# Reading a nanobody interface on ureidoglycolate hydrolase

The target is a ureidoglycolate hydrolase from Bacillota, possibly a single domain of the protein.

Target sequence: MEPTALKKRIIQNINSDNFGKYGTVIEFTPGYREDFEIRVRQNDGGWRLAVFRVPNRTAQLMENHPNTKESFEPLQGTVLLIVAENSYPGQFEAFLLDKPVCLHEGVWHQVLALSVEAQVKIVENLEVRTEFHYFERDIEPIII

The binder is a 112-residue nanobody, with three variable loops, CDR1 to CDR3.

Starting sequence: EVQLVESGGGLVQAGGSLRLSCVASGITSISYLMAWYRQPPGNERDWVATIYPHRKGYADSVKGRFTVSRDNAKNTLYLQMNSLEPEDTATYYCWDNIRKIWGQGTLVTVSS

In silico complex, binder last:
């Protein structure tokens, strides 16, 4: 039968309409009138705040954390975020990480550096479970 | 030329422990994405564990018994295997997922 063909993905900018199934965009809800809005919370447990120097230029795998809401904030350079719903790891979408986001628990994800130097800030709980989904072929960004 | 050489395999009784090493040569540092695989006699190569920047993942069959680790100063990947079972008998391979190279393998035999 016909082999599974690699599908190209268009790199999108993050907004509430296209990102909501993957996570919370850390910006004010439209029409919110106060100066302080809690967008994500964790009721118990510890947390950690880290910087990550993104080494990946291609994606060999995605990871998910069944018990963790993991935030990504762009700090330096240009970062590509790949995400997929837990049940459909092969149906991933690609976003330019141009806004801070907090992923829902269990969302498949990977970050790639599109610039020479790329750094993100990460906030997550202290104990993180990790599952891996390996791509049959590495995913790479291209310029046509 | 980059080469991966595994060591530490051998014969051990069930319930015992072994530590495997995978030493890389021909490079200044091992890749940030490394893994262990194993091939039981007469079977295909199965994933065992992956180590990624401060993330580790394990096959269900080895969770809680095996620990992957690395020492970047020594260009060495480790697999600590505890509470070994006869079903763990296999040739164990080191995998560099960035460079796409395999090691030569080291045989682990777990007797009843």
């Amino acid at each position: 039968m016909e082999p599974t063909a690699l599908k190209k993905r268009i790199i999108q900018n993050i907004n509430s309409d296209n990102f909501g199934k993957y996570g919370t965009v850390i910006e004010f809800t439209p029409g919110y009138r106060e100066d302080f809005e809690i967008r994500v919370r964790q009721n118990d447990g510890g947390w950690r705040l880290a910087v990550f120097r993104v080494p990946n230029r291609t994606a060999q795998l995605m990871e998910n954390h069944p018990n963790t809401k993991e935030s990504f904030e762009p700090l330096q350079g240009t970062v590509l975020l790949i995400v997929a719903e837990n049940s459909y790891p092969g149906q991933f979408e690609a976003f330019l990480l141009d806004k801070p986001v907090c992923l829902h628990e269990g969302v498949w994800h990977q970050v790639l550096a599109l610039s020479v130097e790329a750094q993100v800030k990460i906030v997550e709980n202290l104990e993180v479970r990790t599952e891996f989904h390996y791509f049959e072929r590495d995913i790479e960004p291209i310029i046509i | 030329e980059v080469q991966l050489v595994e060591s530490g395999g051998g014969l051990v009784q069930a319930g015992g422990s072994l530590r495997l090493s995978c030493v890389a040569s021909g490079i200044t540092s091992i890749s940030y994405l490394m893994a262990w695989y194993r091939q039981p006699p007469g079977n295909e190569r199965d994933w065992v564990a992956t180590i990624y920047p401060h993330r580790k993942g394990y096959a269900d069959s080895v969770k809680g018994r095996f620990t992957v680790s690395r020492d970047n100063a020594k260009n060495t990947l480790y697999l600590q295997m505890n509470s070994l079972e006869p079903e763990d008998t296999a040739t164990y391979y080191c995998w560099d997922n960035i460079r796409k190279i395999w090691g030569q393998g080291t045989l682990v035999t777990v007797s009843s």

The target's site spans strands and loops. It includes an acidic cluster (Glu63, Glu70, Glu124), a stretch from Phe52 to Leu61, and the aromatics Phe132 and Tyr134. Both chains are numbered sequentially, without an antibody numbering scheme.

All structures and binding outcomes here are computed, not measured. Each mutant is made from, and compared with, the best design so far.

## Mutant 1

Q: What does p.Arg55His/p.Ile98Ser do to the starting binder?

A: Predicted affinity decreases sharply, and no reliable complex emerges. In CDR2, Arg55 forms salt bridges with the target's acidic cluster and hydrogen-bonds to target His65; in CDR3, Ile98 rests against target Gln60. Shorter, mostly neutral histidine probably cannot replace arginine, though either change could be responsible.

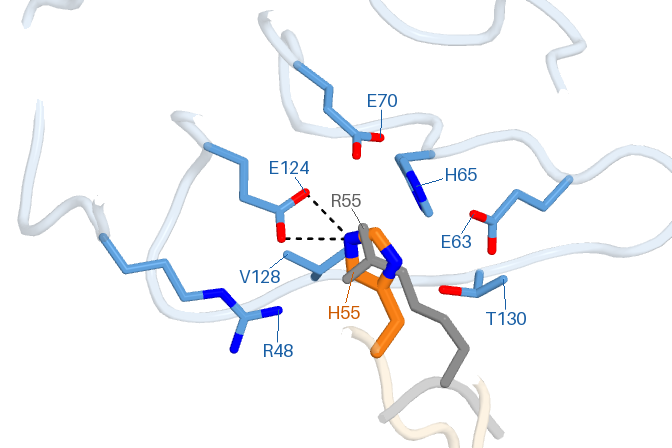
The p.Arg55His site, with the old side chain gray, the new one orange and target residues, including Glu63, Glu70 and Glu124, blue. Each close-up shows one of several predicted models, with close polar atoms joined by dashes; the text goes by what most predictions agree on, which may be fewer bonds.

## Mutant 2

Q: How does p.Tyr32Met fare in CDR1?

A: It is a poorer predicted binder, with an uncertain placement. Tyr32 lies against target Pro55 and Asn56, and a flat ring may fit there better than a flexible chain.

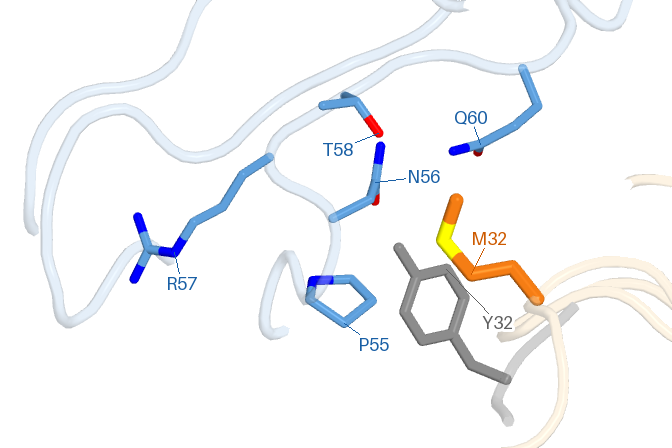
Change p.Tyr32Met beside target Pro55 and Asn56.

## Mutant 3

Q: What about the neighboring p.Leu33Tyr?

A: Predicted affinity decreases greatly. Leu33 sits against target Gln60 and Leu61, whereas the mutant finds no convincing fit. Tyrosine may be too large for this space.

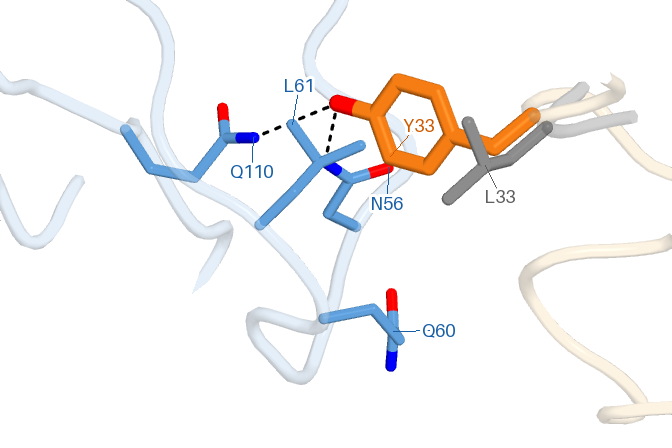
Change p.Leu33Tyr near target Gln60 and Leu61.

## Mutant 4

Q: What follows from p.Thr50Ile/p.Arg55Lys/p.Gly57Ser/p.Ile98Arg?

A: The result is a far poorer predicted binder, without a dependable arrangement. Isoleucine lacks the hydroxyl through which CDR2's Thr50 hydrogen-bonds to target Tyr134, and lysine keeps Arg55's charge but not its broad, hydrogen-bonding tip. The four effects cannot be separated.

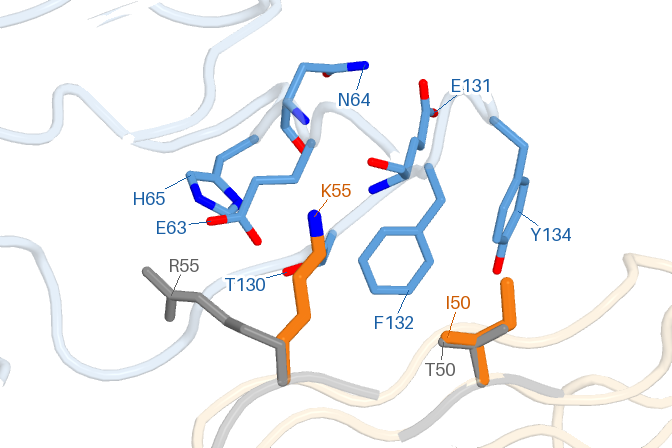
Changes p.Arg55Lys/p.Thr50Ile, overlaid on the earlier pose, near target Glu63, Phe132 and Tyr134.

## Mutant 5

Q: And p.Leu33Asn/p.Lys56Thr/p.Asn97His/p.Ile98Leu?

A: Predicted affinity increases, making this the best design so far. Asn33 replaces leucine's nonpolar contact with a hydrogen bond to target Gln60. In CDR3, His97 still meets Gln60 and also reaches target Tyr134, hydrogen-bonding to it. Thr56 and Leu98 only graze the target. The new polar pairings plausibly help, but neither is isolated.

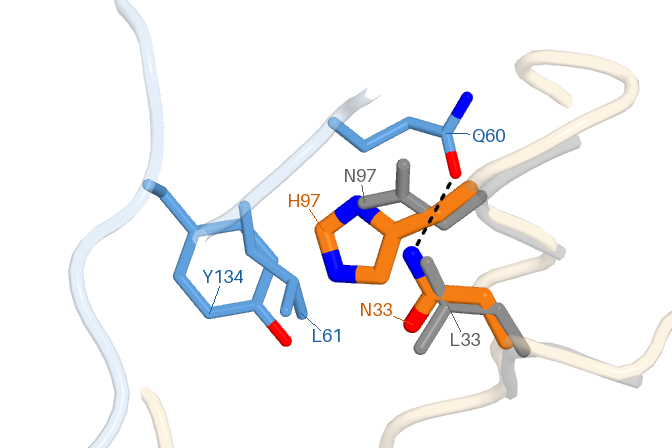
Changes p.Leu33Asn/p.Asn97His with target Gln60, Leu61 and Tyr134.

## Mutant 6

Q: What happens with p.Tyr32Phe/p.Thr50Pro/p.Tyr52Phe/p.Gly57Met?

A: Predicted affinity decreases steeply, leaving no trustworthy complex. The changes remove the hydroxyls linking binder Thr50 to target Tyr134 and binder Tyr52 to target Gln110. Proline may also distort the backbone, so the cause is unresolved.

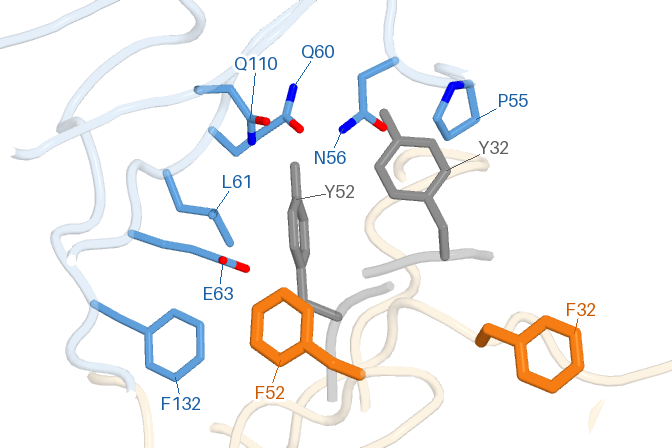
Changes p.Tyr52Phe/p.Tyr32Phe near target Pro55, Leu61 and Gln110.

## Mutant 7

Q: How does p.Asn33Leu/p.Arg99Lys compare?

A: It is a poorer predicted binder. Leu33 touches target Gln60 and Leu61 but cannot make asparagine's hydrogen bond, and binder Tyr52 loses contact with Leu61. Neither residue at CDR3 position 99 steadily meets the target, so position 33 is the likelier cause.

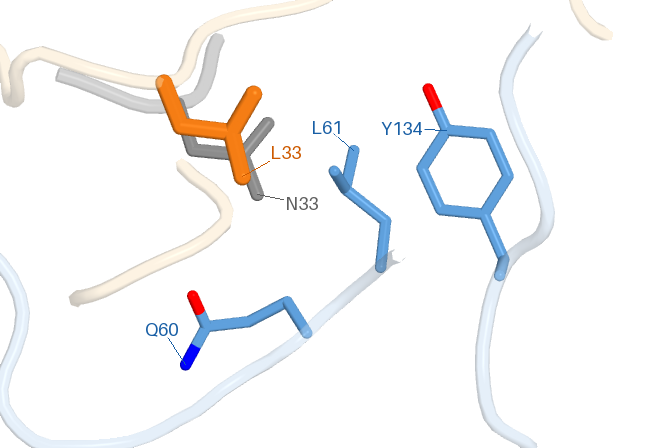
Change p.Asn33Leu beside target Gln60 and Leu61.

## Mutant 8

Q: What is the effect of p.Asn33Arg/p.Thr50Ser?

A: Predicted affinity decreases substantially, and the binder's position becomes uncertain. Arginine is much longer than the asparagine that pairs with target Gln60. Serine keeps Thr50's hydroxyl but drops a methyl group, perhaps loosening the fit against target Phe132. Either could matter.

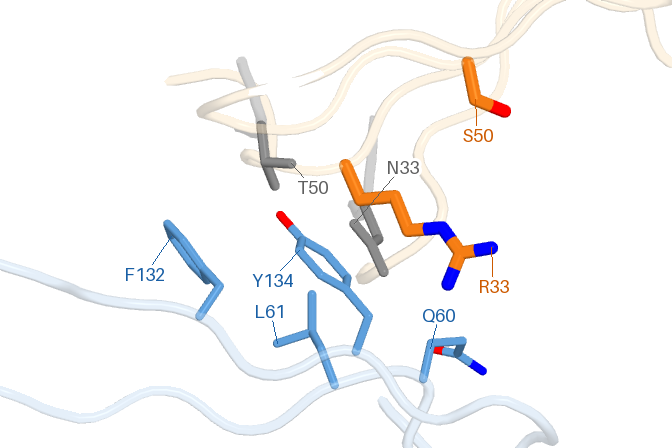
Changes p.Asn33Arg/p.Thr50Ser near target Gln60, Phe132 and Tyr134.

## Mutant 9

Q: What does p.Arg55Gly do alone?

A: It makes a much poorer predicted binder, with no credible fit. Glycine offers nothing to the target's glutamates or His65. This single change suggests that arginine anchors the interface, despite the like charge of nearby target Arg48.

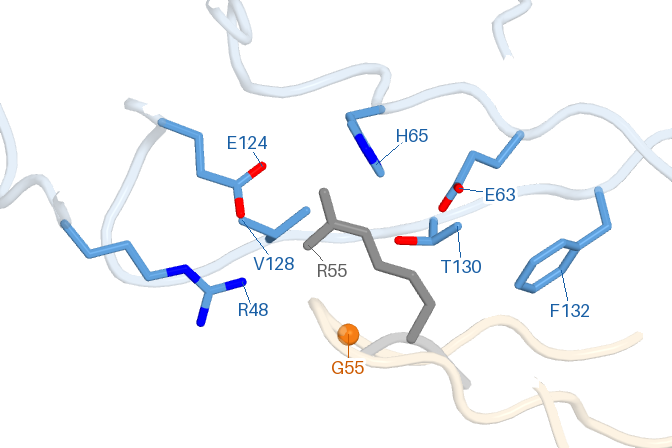
Change p.Arg55Gly near target Arg48, Glu63, His65 and Glu124.

## Mutant 10

Q: And p.Arg55Glu?

A: Predicted affinity decreases drastically, again without a reliable complex. A negative charge replaces the salt-bridging arginine, and the target's acidic cluster would be expected to repel it.

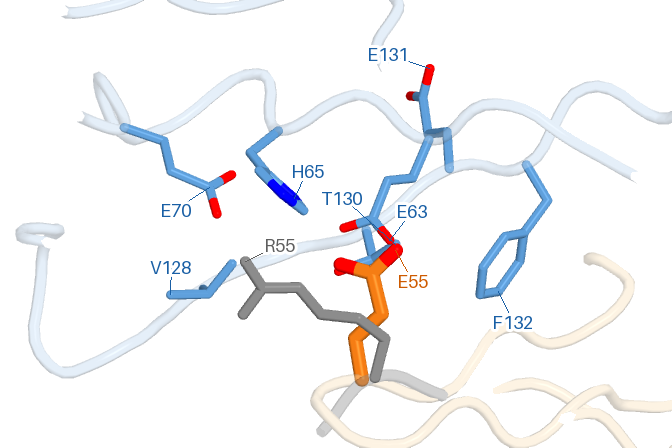
Change p.Arg55Glu, overlaid on the earlier pose, near target Glu63, His65 and Glu70.

## Mutant 11

Q: Where does p.Asn33Phe/p.Thr56Lys/p.Gly57Ala/p.His97Asn lead?

A: To a poorer predicted binder. Phe33 contacts target Gln60, Leu61 and Tyr134, and Ala57 meets target Phe132. However, binder positions 33, 50 and 97 lose their hydrogen bonds, while binder Tyr52 switches its bond from target Gln110 to Gln60. The added nonpolar contact apparently does not compensate.

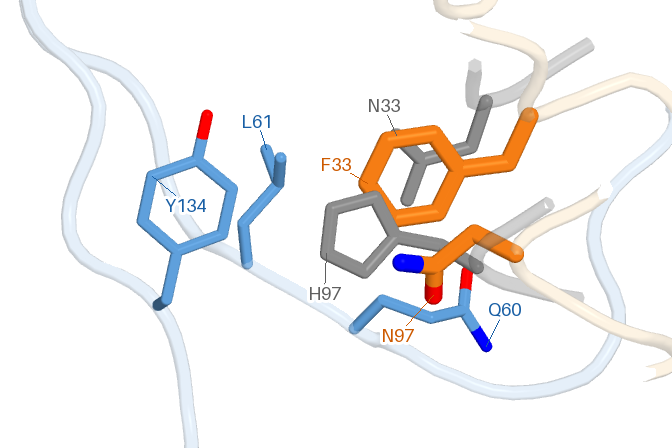
Changes p.Asn33Phe/p.His97Asn with target Gln60, Leu61 and Tyr134.

## Mutant 12

Q: What comes of p.Gly57Asn in CDR2?

A: Predicted affinity decreases markedly, and no placement is dependable. Gly57 only brushes target Thr130 and Phe132, so lost contacts explain little. Space may be tight, or the backbone may need glycine's flexibility.

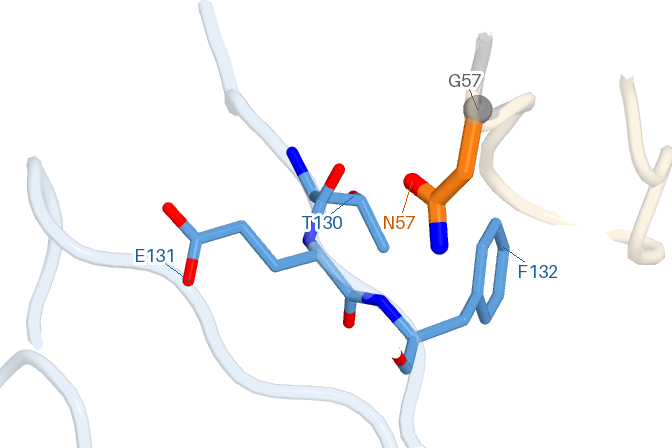
Change p.Gly57Asn, overlaid on the earlier pose, near target Thr130 and Phe132.

## Mutant 13

Q: How does p.Pro53Leu fare in the same loop?

A: It is a better predicted binder and becomes the best design so far. Proline touches target Phe52; leucine keeps that contact and extends to target Pro55, probably covering this hydrophobic patch more fully. Binder Tyr32 also gains a hydrogen bond to target Asn56.

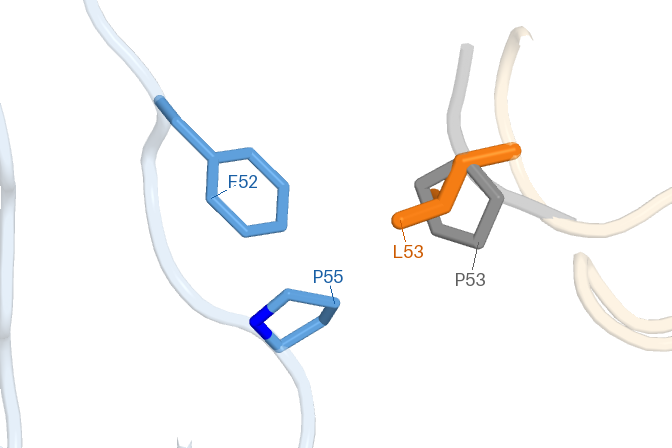
Change p.Pro53Leu beside target Phe52 and Pro55.

## Mutant 14

Q: What about p.Asn33Ser/p.Tyr52Ile/p.His54Tyr/p.Arg55Lys?

A: Predicted affinity decreases sharply, with no convincing complex. Binder Asn33 and His54 make only light contact beforehand. Likelier causes are losing Arg55 and losing Tyr52, whose ring lies against target Leu61 and Phe132 and which hydrogen-bonds to target Asn56 and Gln110.

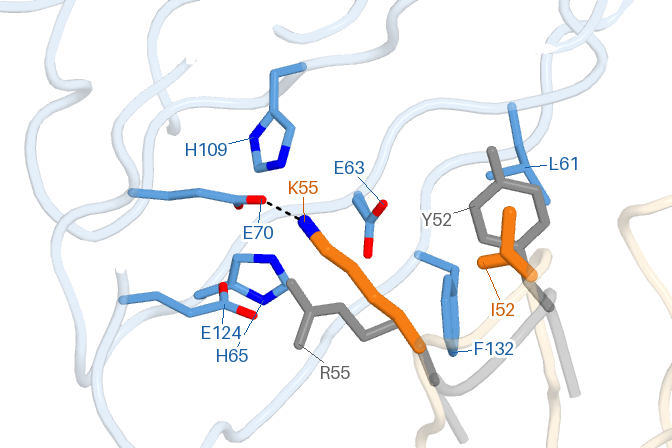
Changes p.Arg55Lys/p.Tyr52Ile near target Leu61, Glu63, Glu70 and Phe132.

## Mutant 15

Q: What does p.Leu53Phe/p.Leu98Phe do?

A: Predicted affinity increases, and this mutant is now the best design so far. Phe53 keeps leucine's partners, target Phe52 and Pro55, while Phe98 adds target Arg57 to its Gln60 contact. Binder Tyr32 and Asn33 gain hydrogen bonds to Gln60, as those to target Asn56 disappear. Broader rings may fit better, but their contributions are inseparable.

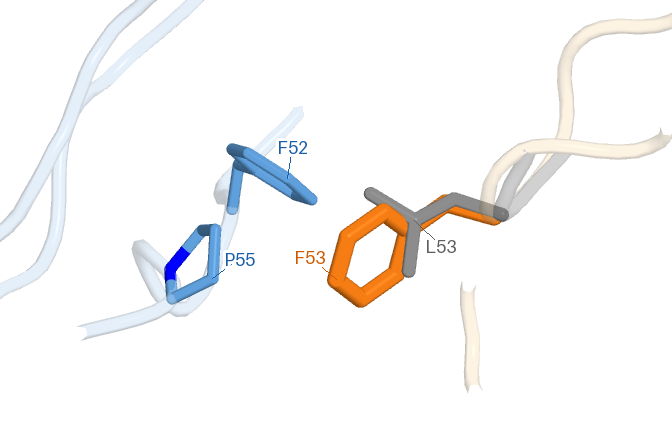
Change p.Leu53Phe beside target Phe52 and Pro55.

## Mutant 16

Q: And p.Tyr32Val/p.Thr56Ala/p.Gly57Tyr/p.Phe98Glu?

A: This is a far poorer predicted binder, lacking a reliable fit. The rings of Tyr32 and Phe98, both against target Gln60, are gone, and a bulky residue replaces Gly57. Any of these could contribute.

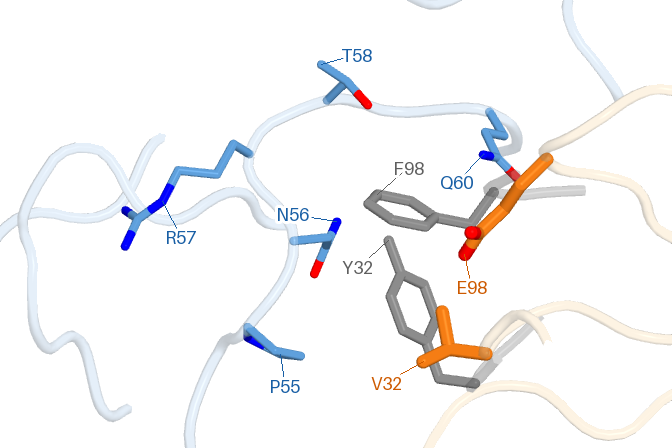
Changes p.Tyr32Val/p.Phe98Glu near target Pro55, Arg57 and Gln60.

## Mutant 17

Q: What is the outcome of p.Phe53Ile/p.Lys100Arg?

A: Predicted affinity decreases greatly. Yet Ile53 still touches target Phe52 and Pro55, and CDR3's Arg100 retains lysine's salt bridge to target Asp138. Nearby contacts shift, with binder Tyr32 no longer resting on target Gln60, but they do not explain so large a drop.

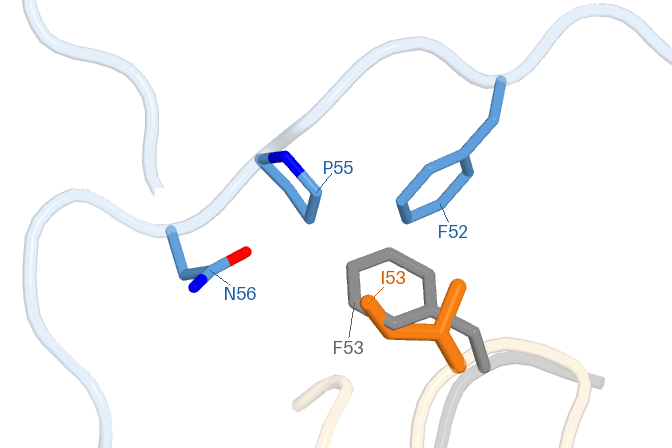
Change p.Phe53Ile near target Phe52, Pro55 and Asn56.

## What this target wants

Mutant 15 is the best overall, a far better predicted binder than the start, with a confidently modelled interface. It carries p.Leu33Asn/p.Pro53Phe/p.Lys56Thr/p.Asn97His/p.Ile98Phe.

Final sequence: EVQLVESGGGLVQAGGSLRLSCVASGITSISYNMAWYRQPPGNERDWVATIYFHRTGYADSVKGRFTVSRDNAKNTLYLQMNSLEPEDTATYYCWDHFRKIWGQGTLVTVSS

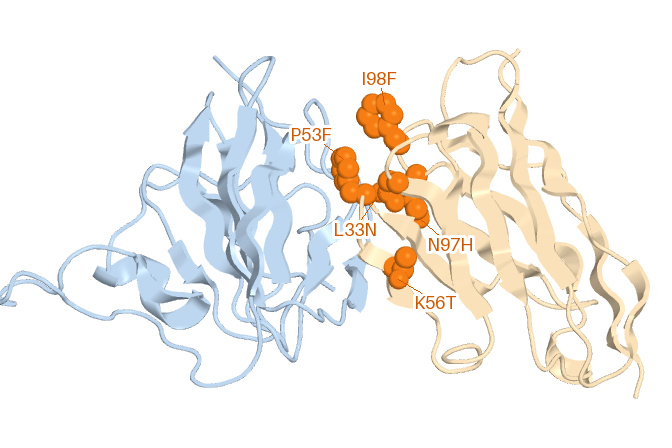
The final complex, with the target pale blue, the binder pale orange and side chains differing from the start as orange spheres.

The predictions favor arginine at binder position 55, facing the target's acidic cluster, and leucine or phenylalanine at 53, over target Phe52 and Pro55. Around target Gln60, they favor the hydrogen-bonding Tyr32 and Asn33, plus an aromatic ring at 98. Binder Thr50 and His97 supply polar partners for target Tyr134, Tyr52 does so for target Gln110, and Lys100 pairs with target Asp138. Several of these preferences rest on combined changes and remain tentative.

The predictions argue against replacing binder Arg55 or Gly57, putting bulky residues at 33, removing the ring at 32, and combining Ile53 with Arg100.